# Editing a nanobody against a ParB/Sulfiredoxin domain-containing protein

The starting design is a 120-residue nanobody (VHH) that sits against its target mainly through its CDR2 and CDR3 loops. The target is a ParB/Sulfiredoxin domain-containing protein from a Betaproteobacteria bacterium, possibly just one domain of it. All structures and binding effects here are inferred by computation, and none has been measured.

Target sequence: MRLERIRCTDISPDPRGGRYQSQQSDALADSIRLHGVLRPVLLRASSDGYVIVHGERRWRAAQSLGLEAIPALIVQDFPRSA

Starting design: QVQLVETGGGLVQAGGSLRLSCAASGNTSSIDEMGWFRQAPGKQRELVAAIFSSLPPAYADSVKGRFTISRDNTKGSVYLQMNSLKPEDTAVYYCAAARDDKDSPTYDYWGRGTQVTVSS

Predicted complex (target, then binder):
Amino acid sequence: MRLERIRCTDISPDPRGGRYQSQQSDALADSIRLHGVLRPVLLRASSDGYVIVHGERRWRAAQSLGLEAIPALIVQDFPRSA
Amino acid sequence: QVQLVETGGGLVQAGGSLRLSCAASGNTSSIDEMGWFRQAPGKQRELVAAIFSSLPPAYADSVKGRFTISRDNTKGSVYLQMNSLKPEDTAVYYCAAARDDKDSPTYDYWGRGTQVTVSS
Repeated sequence: MRLERIRCTDISPDPRGGRYQSQQSDALADSIRLHGVLRPVLLRASSDGYVIVHGERRWRAAQSLGLEAIPALIVQDFPRSA
Repeated sequence: QVQLVETGGGLVQAGGSLRLSCAASGNTSSIDEMGWFRQAPGKQRELVAAIFSSLPPAYADSVKGRFTISRDNTKGSVYLQMNSLKPEDTAVYYCAAARDDKDSPTYDYWGRGTQVTVSS
């Protein structure tokens, strides 16, 4: 598993994930404005880019605040036999 | 509340090794993630290694193959074995811990840091 900065636009939501979005908090947005995202999100690498596994709220908040990239942990998920 | 204390820093020649320790005390049962950060003068703090409850450890490319993070589940301590040290590894190294709060963009607890200096 590797640690990299990944462009927010290269990340996709989990297609099997729920559609419910929690309310964004001012504290989350304030922390990202002051410090960026320090705690990496978890991504699964695939042939089509990266799929969010954990940290979807951090990713979405970073994207809405205009950050280009965030730290990410990438699990090697290829090639799957499907 | 959790307190983190780093030990094991020091001065070492290039090519040498150090082992950093992070002792955690307090209500450690809620800790889901721990990591080592480093900060060199004039640079931003960077995550170098992280360890999780249910995932393999992760490493920054600059340290992969040279550094190993490990955890003693009995003590709740986290270690960073640093081998093949280079002068560019010189930094203050911080231990950090996060509770099981999936939304937080940062770590909840930080140690005060331990200096690692690698001479050529």

Numbering runs sequentially along each chain and follows no antibody scheme.

In CDR2, the binder's F52, L55, P56 and A58 cover a nonpolar patch formed by the target's M1, L42 and L73. Framework L47 rests against the target's L3 and P40, and E33 in CDR1 forms a salt bridge with the target's R39. CDR3 follows the target loop bearing L38 and R39 and reaches helical residues including L28, S31, R57 and R58.

Each trial is compared with the parent sequence, the best design up to that point.

## Trial 1: A to L at position 98

Changing A to L at position 98 is predicted to be tolerated, with no clear gain. The binder's A98, in CDR3, lies against the target's R39. The leucine variant cannot be placed reliably on the target, so contacts do not explain the even result. Alanine stays.

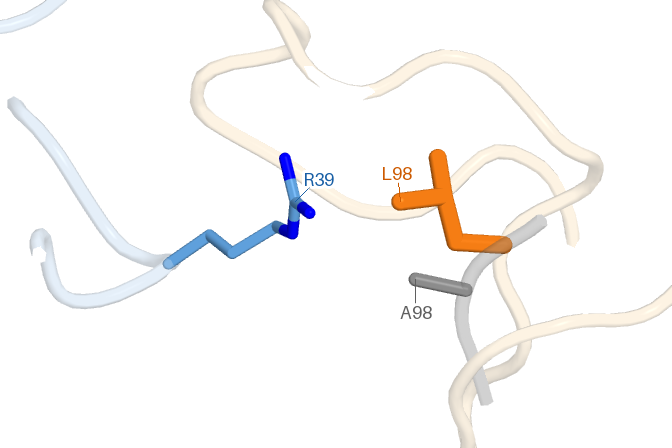
A to L at position 98 beside target R39, with the old side chain gray, the new one orange and the target's residues blue. Only one of the repeated predictions is pictured each time, with dashes for its possible hydrogen bonds; the text follows the consensus of the predictions, so the two can differ.

## Trial 2: P to W at position 105

With P to W at position 105, the modelled interface improves greatly. This CDR3 proline touches the target's L28, S31, I32 and R58 and makes backbone hydrogen bonds with L38 and R39. Tryptophan gives up those bonds and I32, keeps L28, S31 and R58, and adds A27. Its broad ring probably covers this helical surface more fully.

Elsewhere, the binder's F37 meets the target's L38, L55 meets M1, and S104 gains a hydrogen bond to R39, while the binder's A58 and Y59 loosen their hold. This variant becomes the parent sequence.

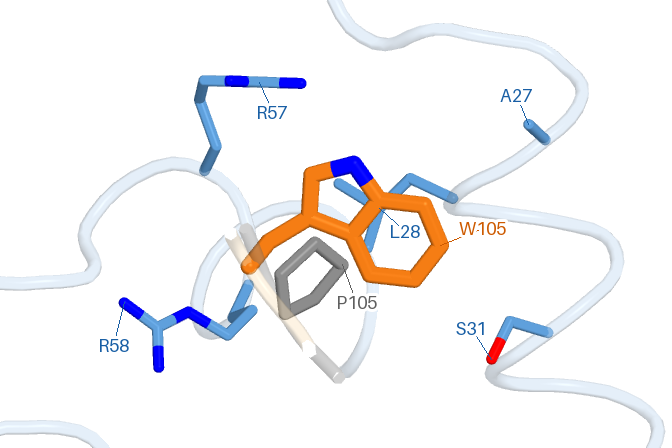
P to W at position 105, with the old binder laid onto the new pose and target A27, L28, S31, R57 and R58 drawn.

## Trial 3: D to R at position 100

Replacing D with R at position 100 leaves the modelled interface about as good as before. Neither side chain at this CDR3 site keeps in contact with the target, which probably explains why reversing the charge matters so little. The edit is not kept.

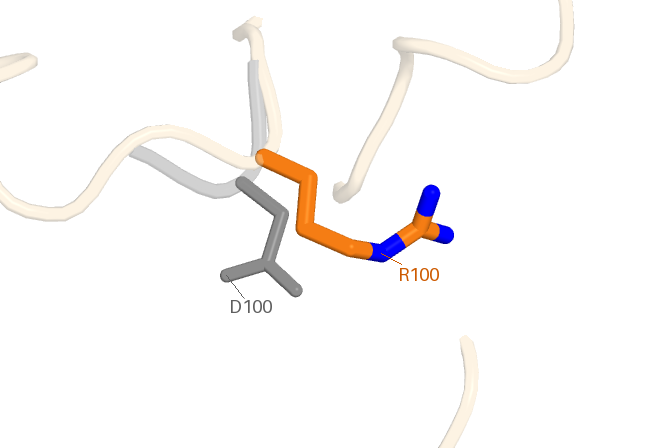
D to R at position 100, with no target residue close enough to draw.

## Trial 4: D to G at position 101

The edit D to G at position 101 is predicted to be neutral. In the parent sequence this CDR3 aspartate has no lasting hold on the target, and glycine finds none either. The side chain appears dispensable, but the parent sequence stands.

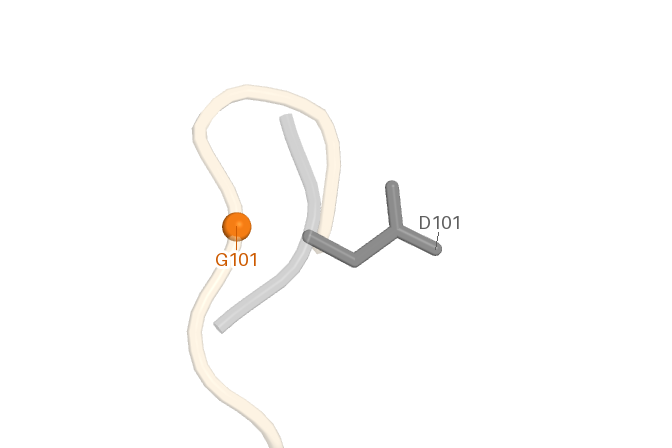
D to G at position 101, with no target residue within drawing range.

## Trial 5: L to I at position 55, P to Q at position 57, Y to G at position 107

Together, L to I at position 55, P to Q at position 57 and Y to G at position 107 are predicted to be severely damaging. In CDR2, L55 leans on the target's M1 and P57 grazes it, while Y107 in CDR3 covers the target's L38 and R39. The variant has no dependable placement. Losing the aromatic ring is a plausible cause, but the edits cannot be separated, and all are dropped.

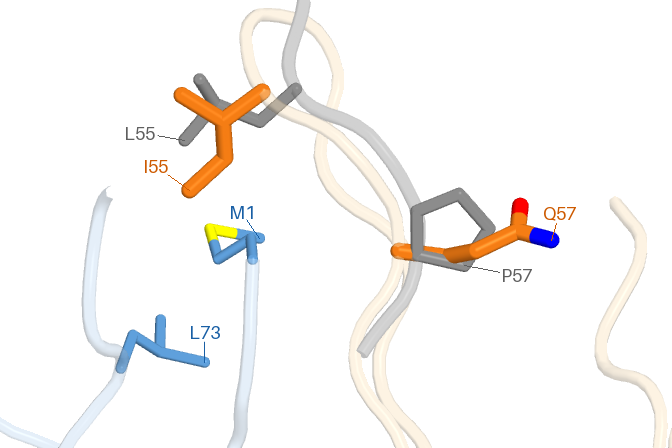
L to I at position 55 and P to Q at position 57 near target M1 and L73, with the variant laid onto the earlier design's pose.

## Trial 6: F to L at position 52

The modelled interface deteriorates with F to L at position 52. This CDR2 phenylalanine sits against the target's M1 and L73, whereas leucine only brushes them. Both side chains are hydrophobic, so the ring's reach and flat shape seem to matter. Phenylalanine is retained.

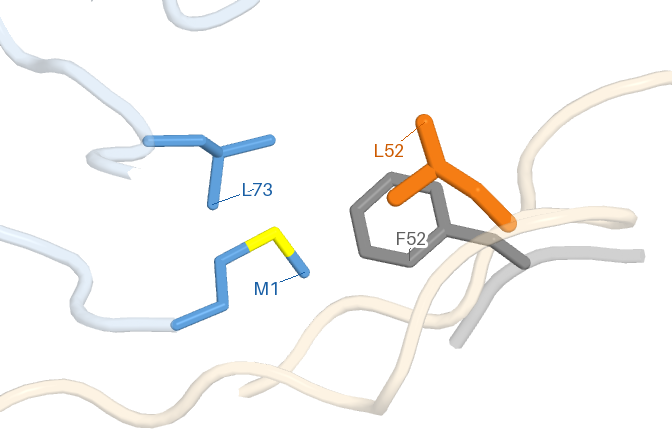
F to L at position 52, with target M1 and L73.

## Trial 7: E to L at position 33

Changing E to L at position 33 is predicted to be highly damaging. The glutamate in CDR1 pairs with the positive charge of the target's R39, which leucine cannot do. The variant's binding geometry is uncertain, so the lost salt bridge is a likely explanation only. The edit is discarded.

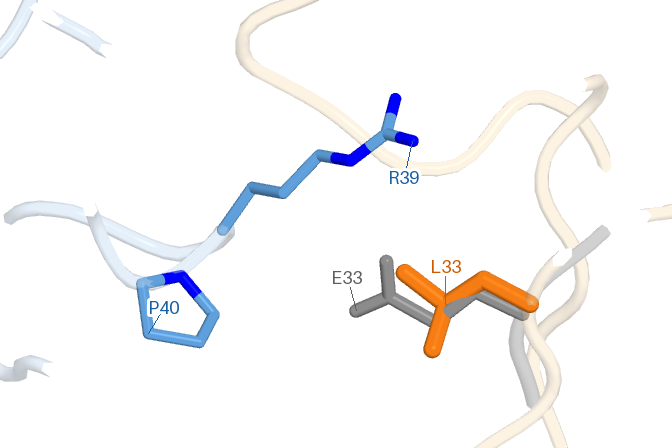
E to L at position 33, with target R39 and P40.

## Trial 8: P to S at position 57, A to G at position 58, Y to K at position 107

Under P to S at position 57, A to G at position 58 and Y to K at position 107, the modelled interface deteriorates sharply. The binder's P57 skims the target's M1, its A58 skims M1, L3 and L73, and its Y107 lies over L38 and R39. No trustworthy arrangement emerges for the variant. CDR2 may become too flexible, or lysine may be repelled by the target's R39. None of the edits is kept.

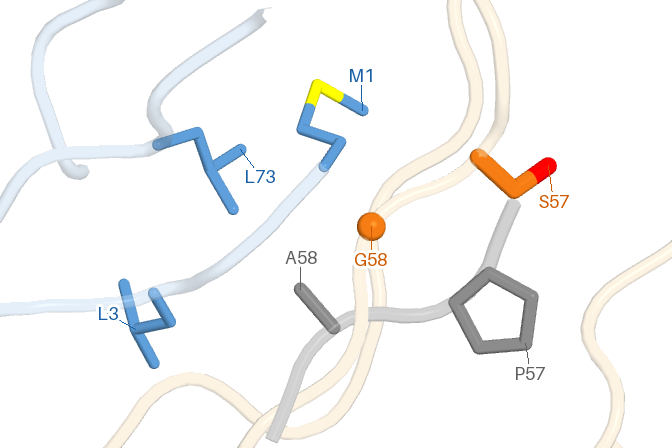
A to G at position 58 and P to S at position 57, with target M1, L3 and L73.

## Trial 9: E to Q at position 33

The edit E to Q at position 33 is predicted to be damaging. Glutamine has nearly glutamate's shape but no charge, and the salt bridge to the target's R39 fades to a glancing contact. The backbone of the binder's R99 gains a hydrogen bond to R39, but S104 loses its backbone bond there, A98 leaves R39, and Y107 leaves the target's L38. So close a substitution suggests that the charge itself matters. Glutamate stays.

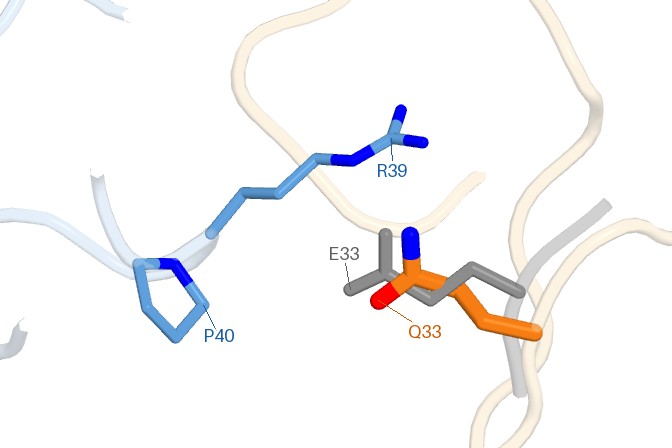
E to Q at position 33, with target R39 and P40.

## Trial 10: D to R at position 100, D to G at position 101, T to E at position 106

Combining D to R at position 100, D to G at position 101 and T to E at position 106 is predicted to be strongly damaging. Positions 100 and 101 remain clear of the target. The binder's T106 lightly touches the target's L38 and R39; glutamate instead hydrogen-bonds to the R39 backbone, and the binder's Y107 slips off L38. The first two edits are tolerated singly, so suspicion falls on glutamate, although the combination could be responsible. The set is rejected.

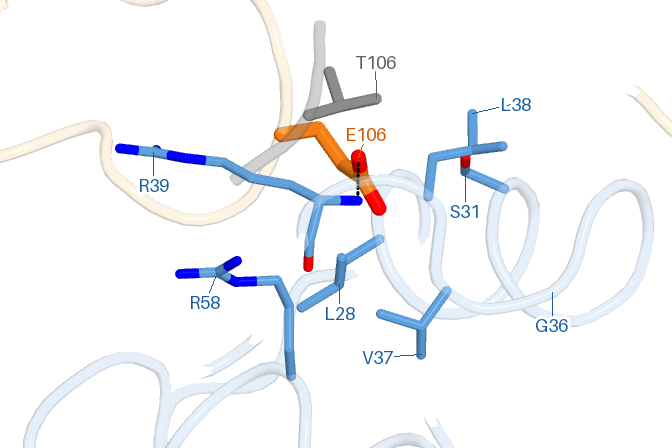
T to E at position 106, with target L28, S31, G36, V37, L38, R39 and R58.

## Trial 11: D to Y at position 32, D to G at position 101, K to L at position 102

The trio of D to Y at position 32, D to G at position 101 and K to L at position 102 is predicted to be advantageous. None of the old residues holds the target steadily in the parent sequence. Now Y32 in CDR1 grazes the target's R39, and the G101 backbone hydrogen-bonds to it. L102 nestles against the target's L42, H54 and L73, with a backbone bond to R58.

The binder's D100 also gains a backbone bond to R39, and D103 engages H54, while A98, S104 and Y107 each lose a contact. Leucine suits this largely nonpolar strand surface, though this trial cannot divide the credit. All three edits enter the parent sequence.

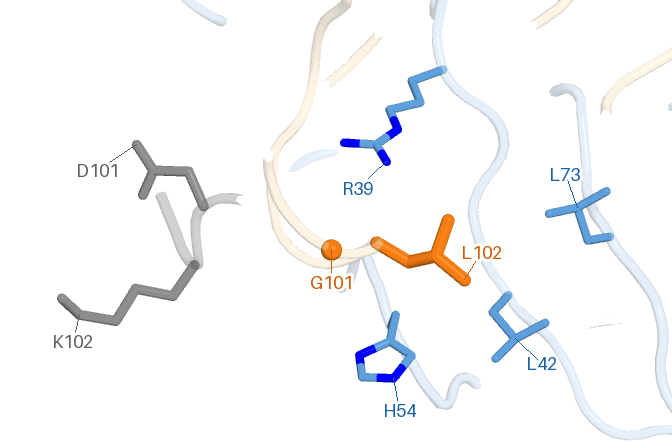
K to L at position 102 and D to G at position 101, with the old binder laid onto the new pose and target R39, L42, H54 and L73 drawn.

## Trial 12: W to Q at position 105

With W to Q at position 105, the modelled interface deteriorates steeply. Tryptophan spans the target's A27, L28, S31 and R58, while the glutamine variant cannot be positioned with confidence. A narrow polar side chain presumably cannot replace the ring's surface. Tryptophan remains.

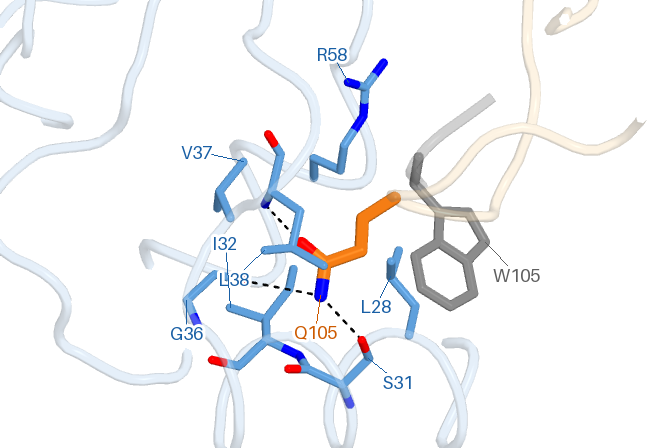
W to Q at position 105, with target L28, S31, I32, G36, V37, L38 and R58.

## Trial 13: D to W at position 103

Substituting W for D at position 103 is predicted to be very damaging. This CDR3 aspartate both touches and hydrogen-bonds to the target's H54, and tryptophan keeps only the touch. The binder's L102 also leaves the target's L73, and S104 loses its backbone bond to R58. The bulky ring seems to unsettle its neighbours, and it is not adopted.

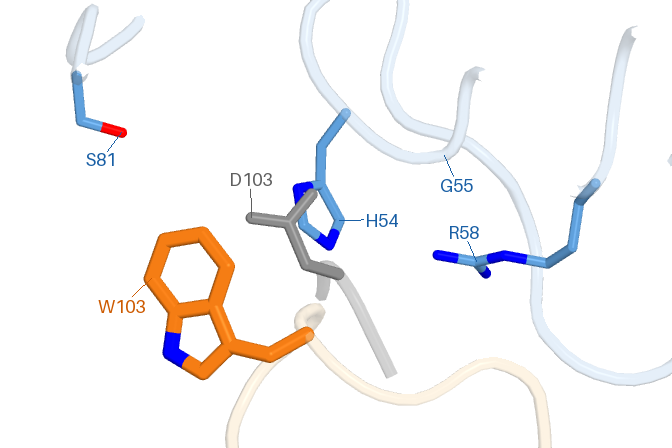
D to W at position 103, with target H54, G55, R58 and S81.

## Trial 14: W to P at position 105

Reverting W to P at position 105 makes the modelled interface deteriorate greatly. Proline still meets the target's L28 and R58 but misses A27 and S31. The binder's A98 regains the target's R39, yet L102 loses L42 and L73. Tryptophan may therefore help seat the rest of CDR3 as well as covering the helix, and it is kept.

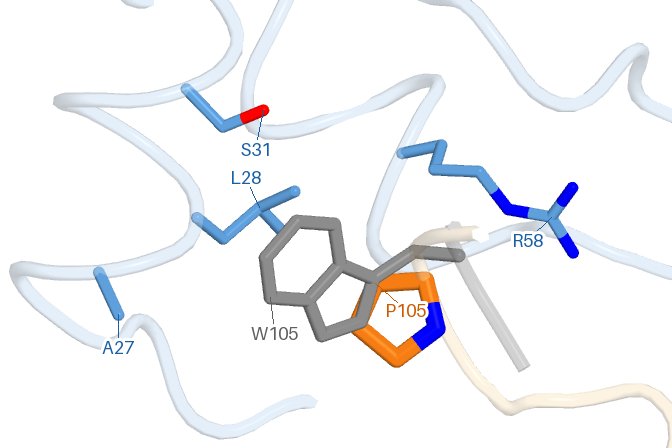
W to P at position 105, with target A27, L28, S31 and R58.

## Trial 15: T to D at position 106

The edit T to D at position 106 is predicted to be severely damaging. Threonine brushes the target's L38 and R39, whereas aspartate hydrogen-bonds to S31. The binder's E33, P57 and A58 gain contacts, but D100 loses its backbone bond to the target's R39 and L102 loses L73. As with glutamate in trial 10, a new hydrogen bond accompanies a poorer prediction. An acid here may be costly to strip of water or may pull CDR3 out of place. Threonine stays.

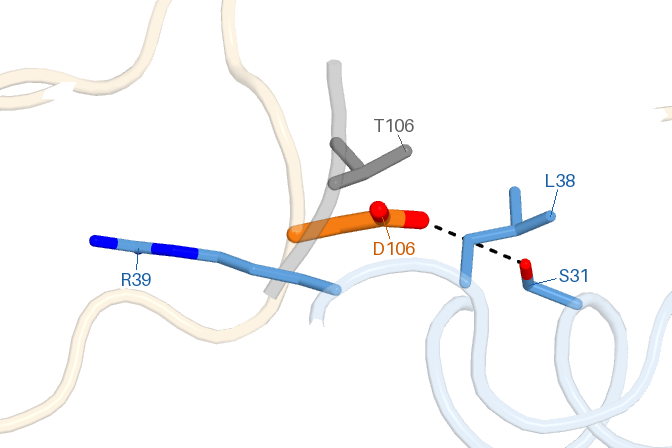
T to D at position 106, with target S31, L38 and R39.

## Trial 16: F to Y at position 52, L to V at position 102, Y to W at position 107

The modelled interface deteriorates heavily with F to Y at position 52, L to V at position 102 and Y to W at position 107. In the parent sequence, F52 contacts the target's M1 and L73, L102 contacts L42, H54 and L73, and Y107 contacts R39. The variant's placement is unresolved. An added hydroxyl, a shorter side chain or a larger ring could each spoil a close fit, and all are set aside.

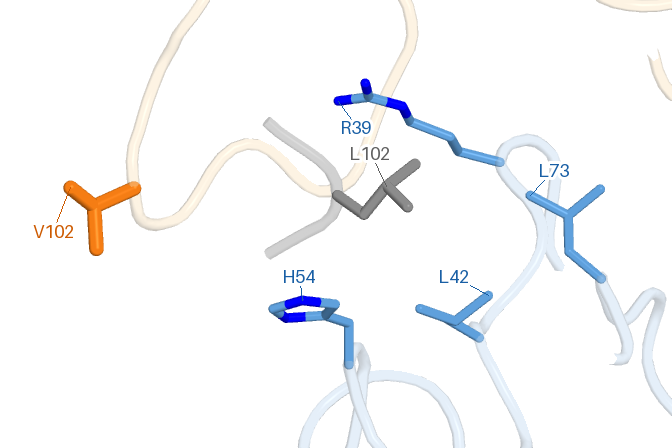
L to V at position 102, with the variant laid onto the earlier design's pose and target R39, L42, H54 and L73 drawn.

## Trial 17: L to K at position 102

Restoring lysine, L to K at position 102, is predicted to be damaging. Leucine's contacts with the target's L42, H54 and L73 vanish, and lysine merely grazes R58. The binder's S104 gains a hydrogen bond to R39 but loses its backbone bond to R58, and D103 loses its bond to H54. This single edit supports leucine's contribution in trial 11, probably through burial of nonpolar surface. Leucine is retained.

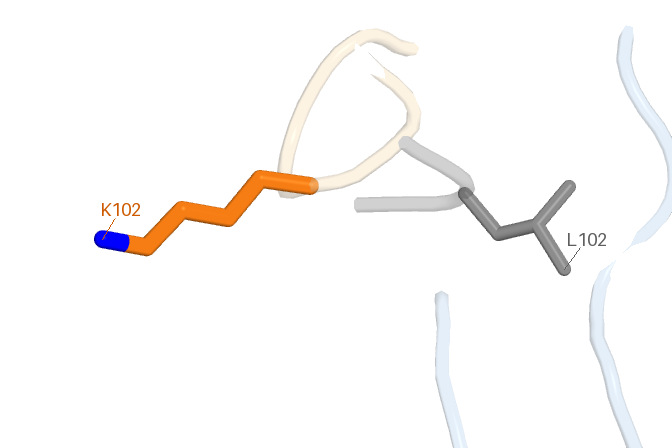
L to K at position 102, with the old binder laid onto the new pose and no target residue near enough to draw.

## Trial 18: E to G at position 33

Changing E to G at position 33 is predicted to be highly damaging. Glycine has no side chain to bridge to the target's R39, and the variant settles into no convincing position. Like leucine and glutamine, it points to a need for negative charge here. The edit is dropped.

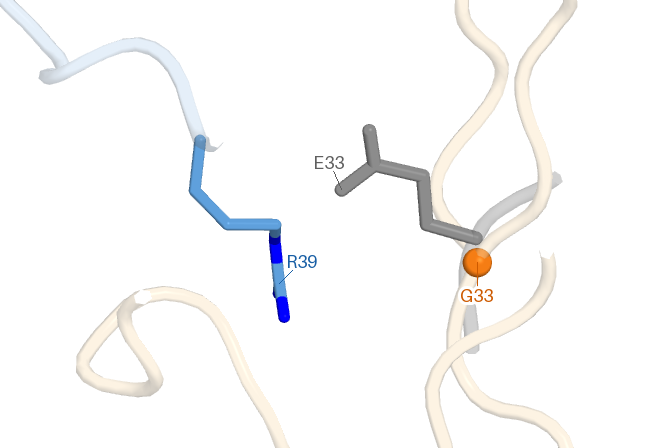
E to G at position 33, with target R39.

## Trial 19: P to T at position 57

With P to T at position 57, the modelled interface improves. Both residues only skim the target's M1, but the binder's neighbouring P56 now settles against it. Replacing the rigid proline may let CDR2 adjust, though the contacts explain little of the gain. The edit is carried forward.

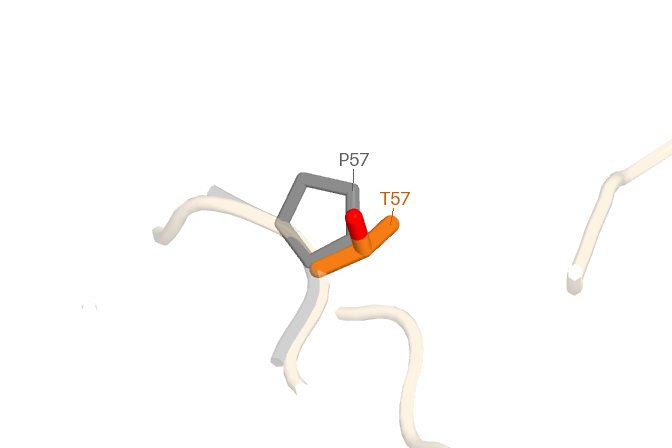
P to T at position 57, with no target residue close enough to draw.

## The final design

The variant from trial 19 is the best overall, predicted to bind far better than the start, with a confidently modelled interface. It differs from the start by carrying Y32, T57, G101, L102 and W105.

Final design: QVQLVETGGGLVQAGGSLRLSCAASGNTSSIYEMGWFRQAPGKQRELVAAIFSSLPTAYADSVKGRFTISRDNTKGSVYLQMNSLKPEDTAVYYCAAARDGLDSWTYDYWGRGTQVTVSS

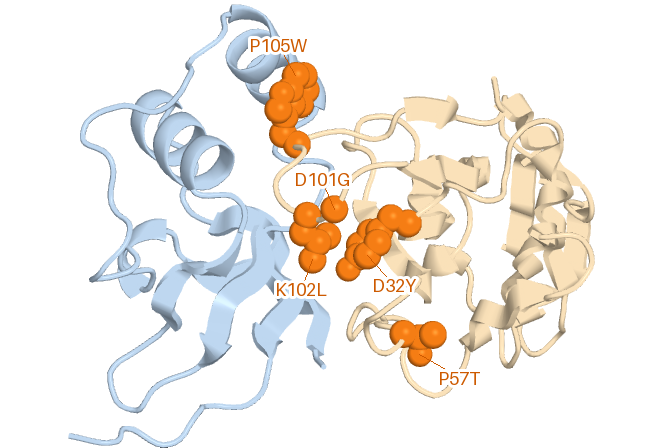
The whole final complex, with the target pale blue, the binder pale orange and the side chains that differ from the start as orange spheres.

## What this target wants from a binder

The predictions favor a binder organized around the target's R39, with an acidic side chain at binder position 33 and CDR3 backbone hydrogen bonds from positions 100, 101 and 104. The binder's Y107 also lies against this arginine, although it is never tested alone.

They also favor well-fitted nonpolar side chains: a large aromatic at binder position 105 for the target's A27, L28, S31 and R58, leucine at 102 for L42, H54 and L73, and phenylalanine at 52 for M1 and L73. A small hydrogen-bonding residue, aspartate, suits position 103 beside the target's H54, and threonine is preferred to proline at 57.

The changes to avoid, by these predictions, are removing the charge at binder position 33, shrinking 52 or 105, and placing lysine at 102, tryptophan at 103 or an acid at 106. An extra hydrogen bond is not expected to help when it comes at the cost of the surrounding fit.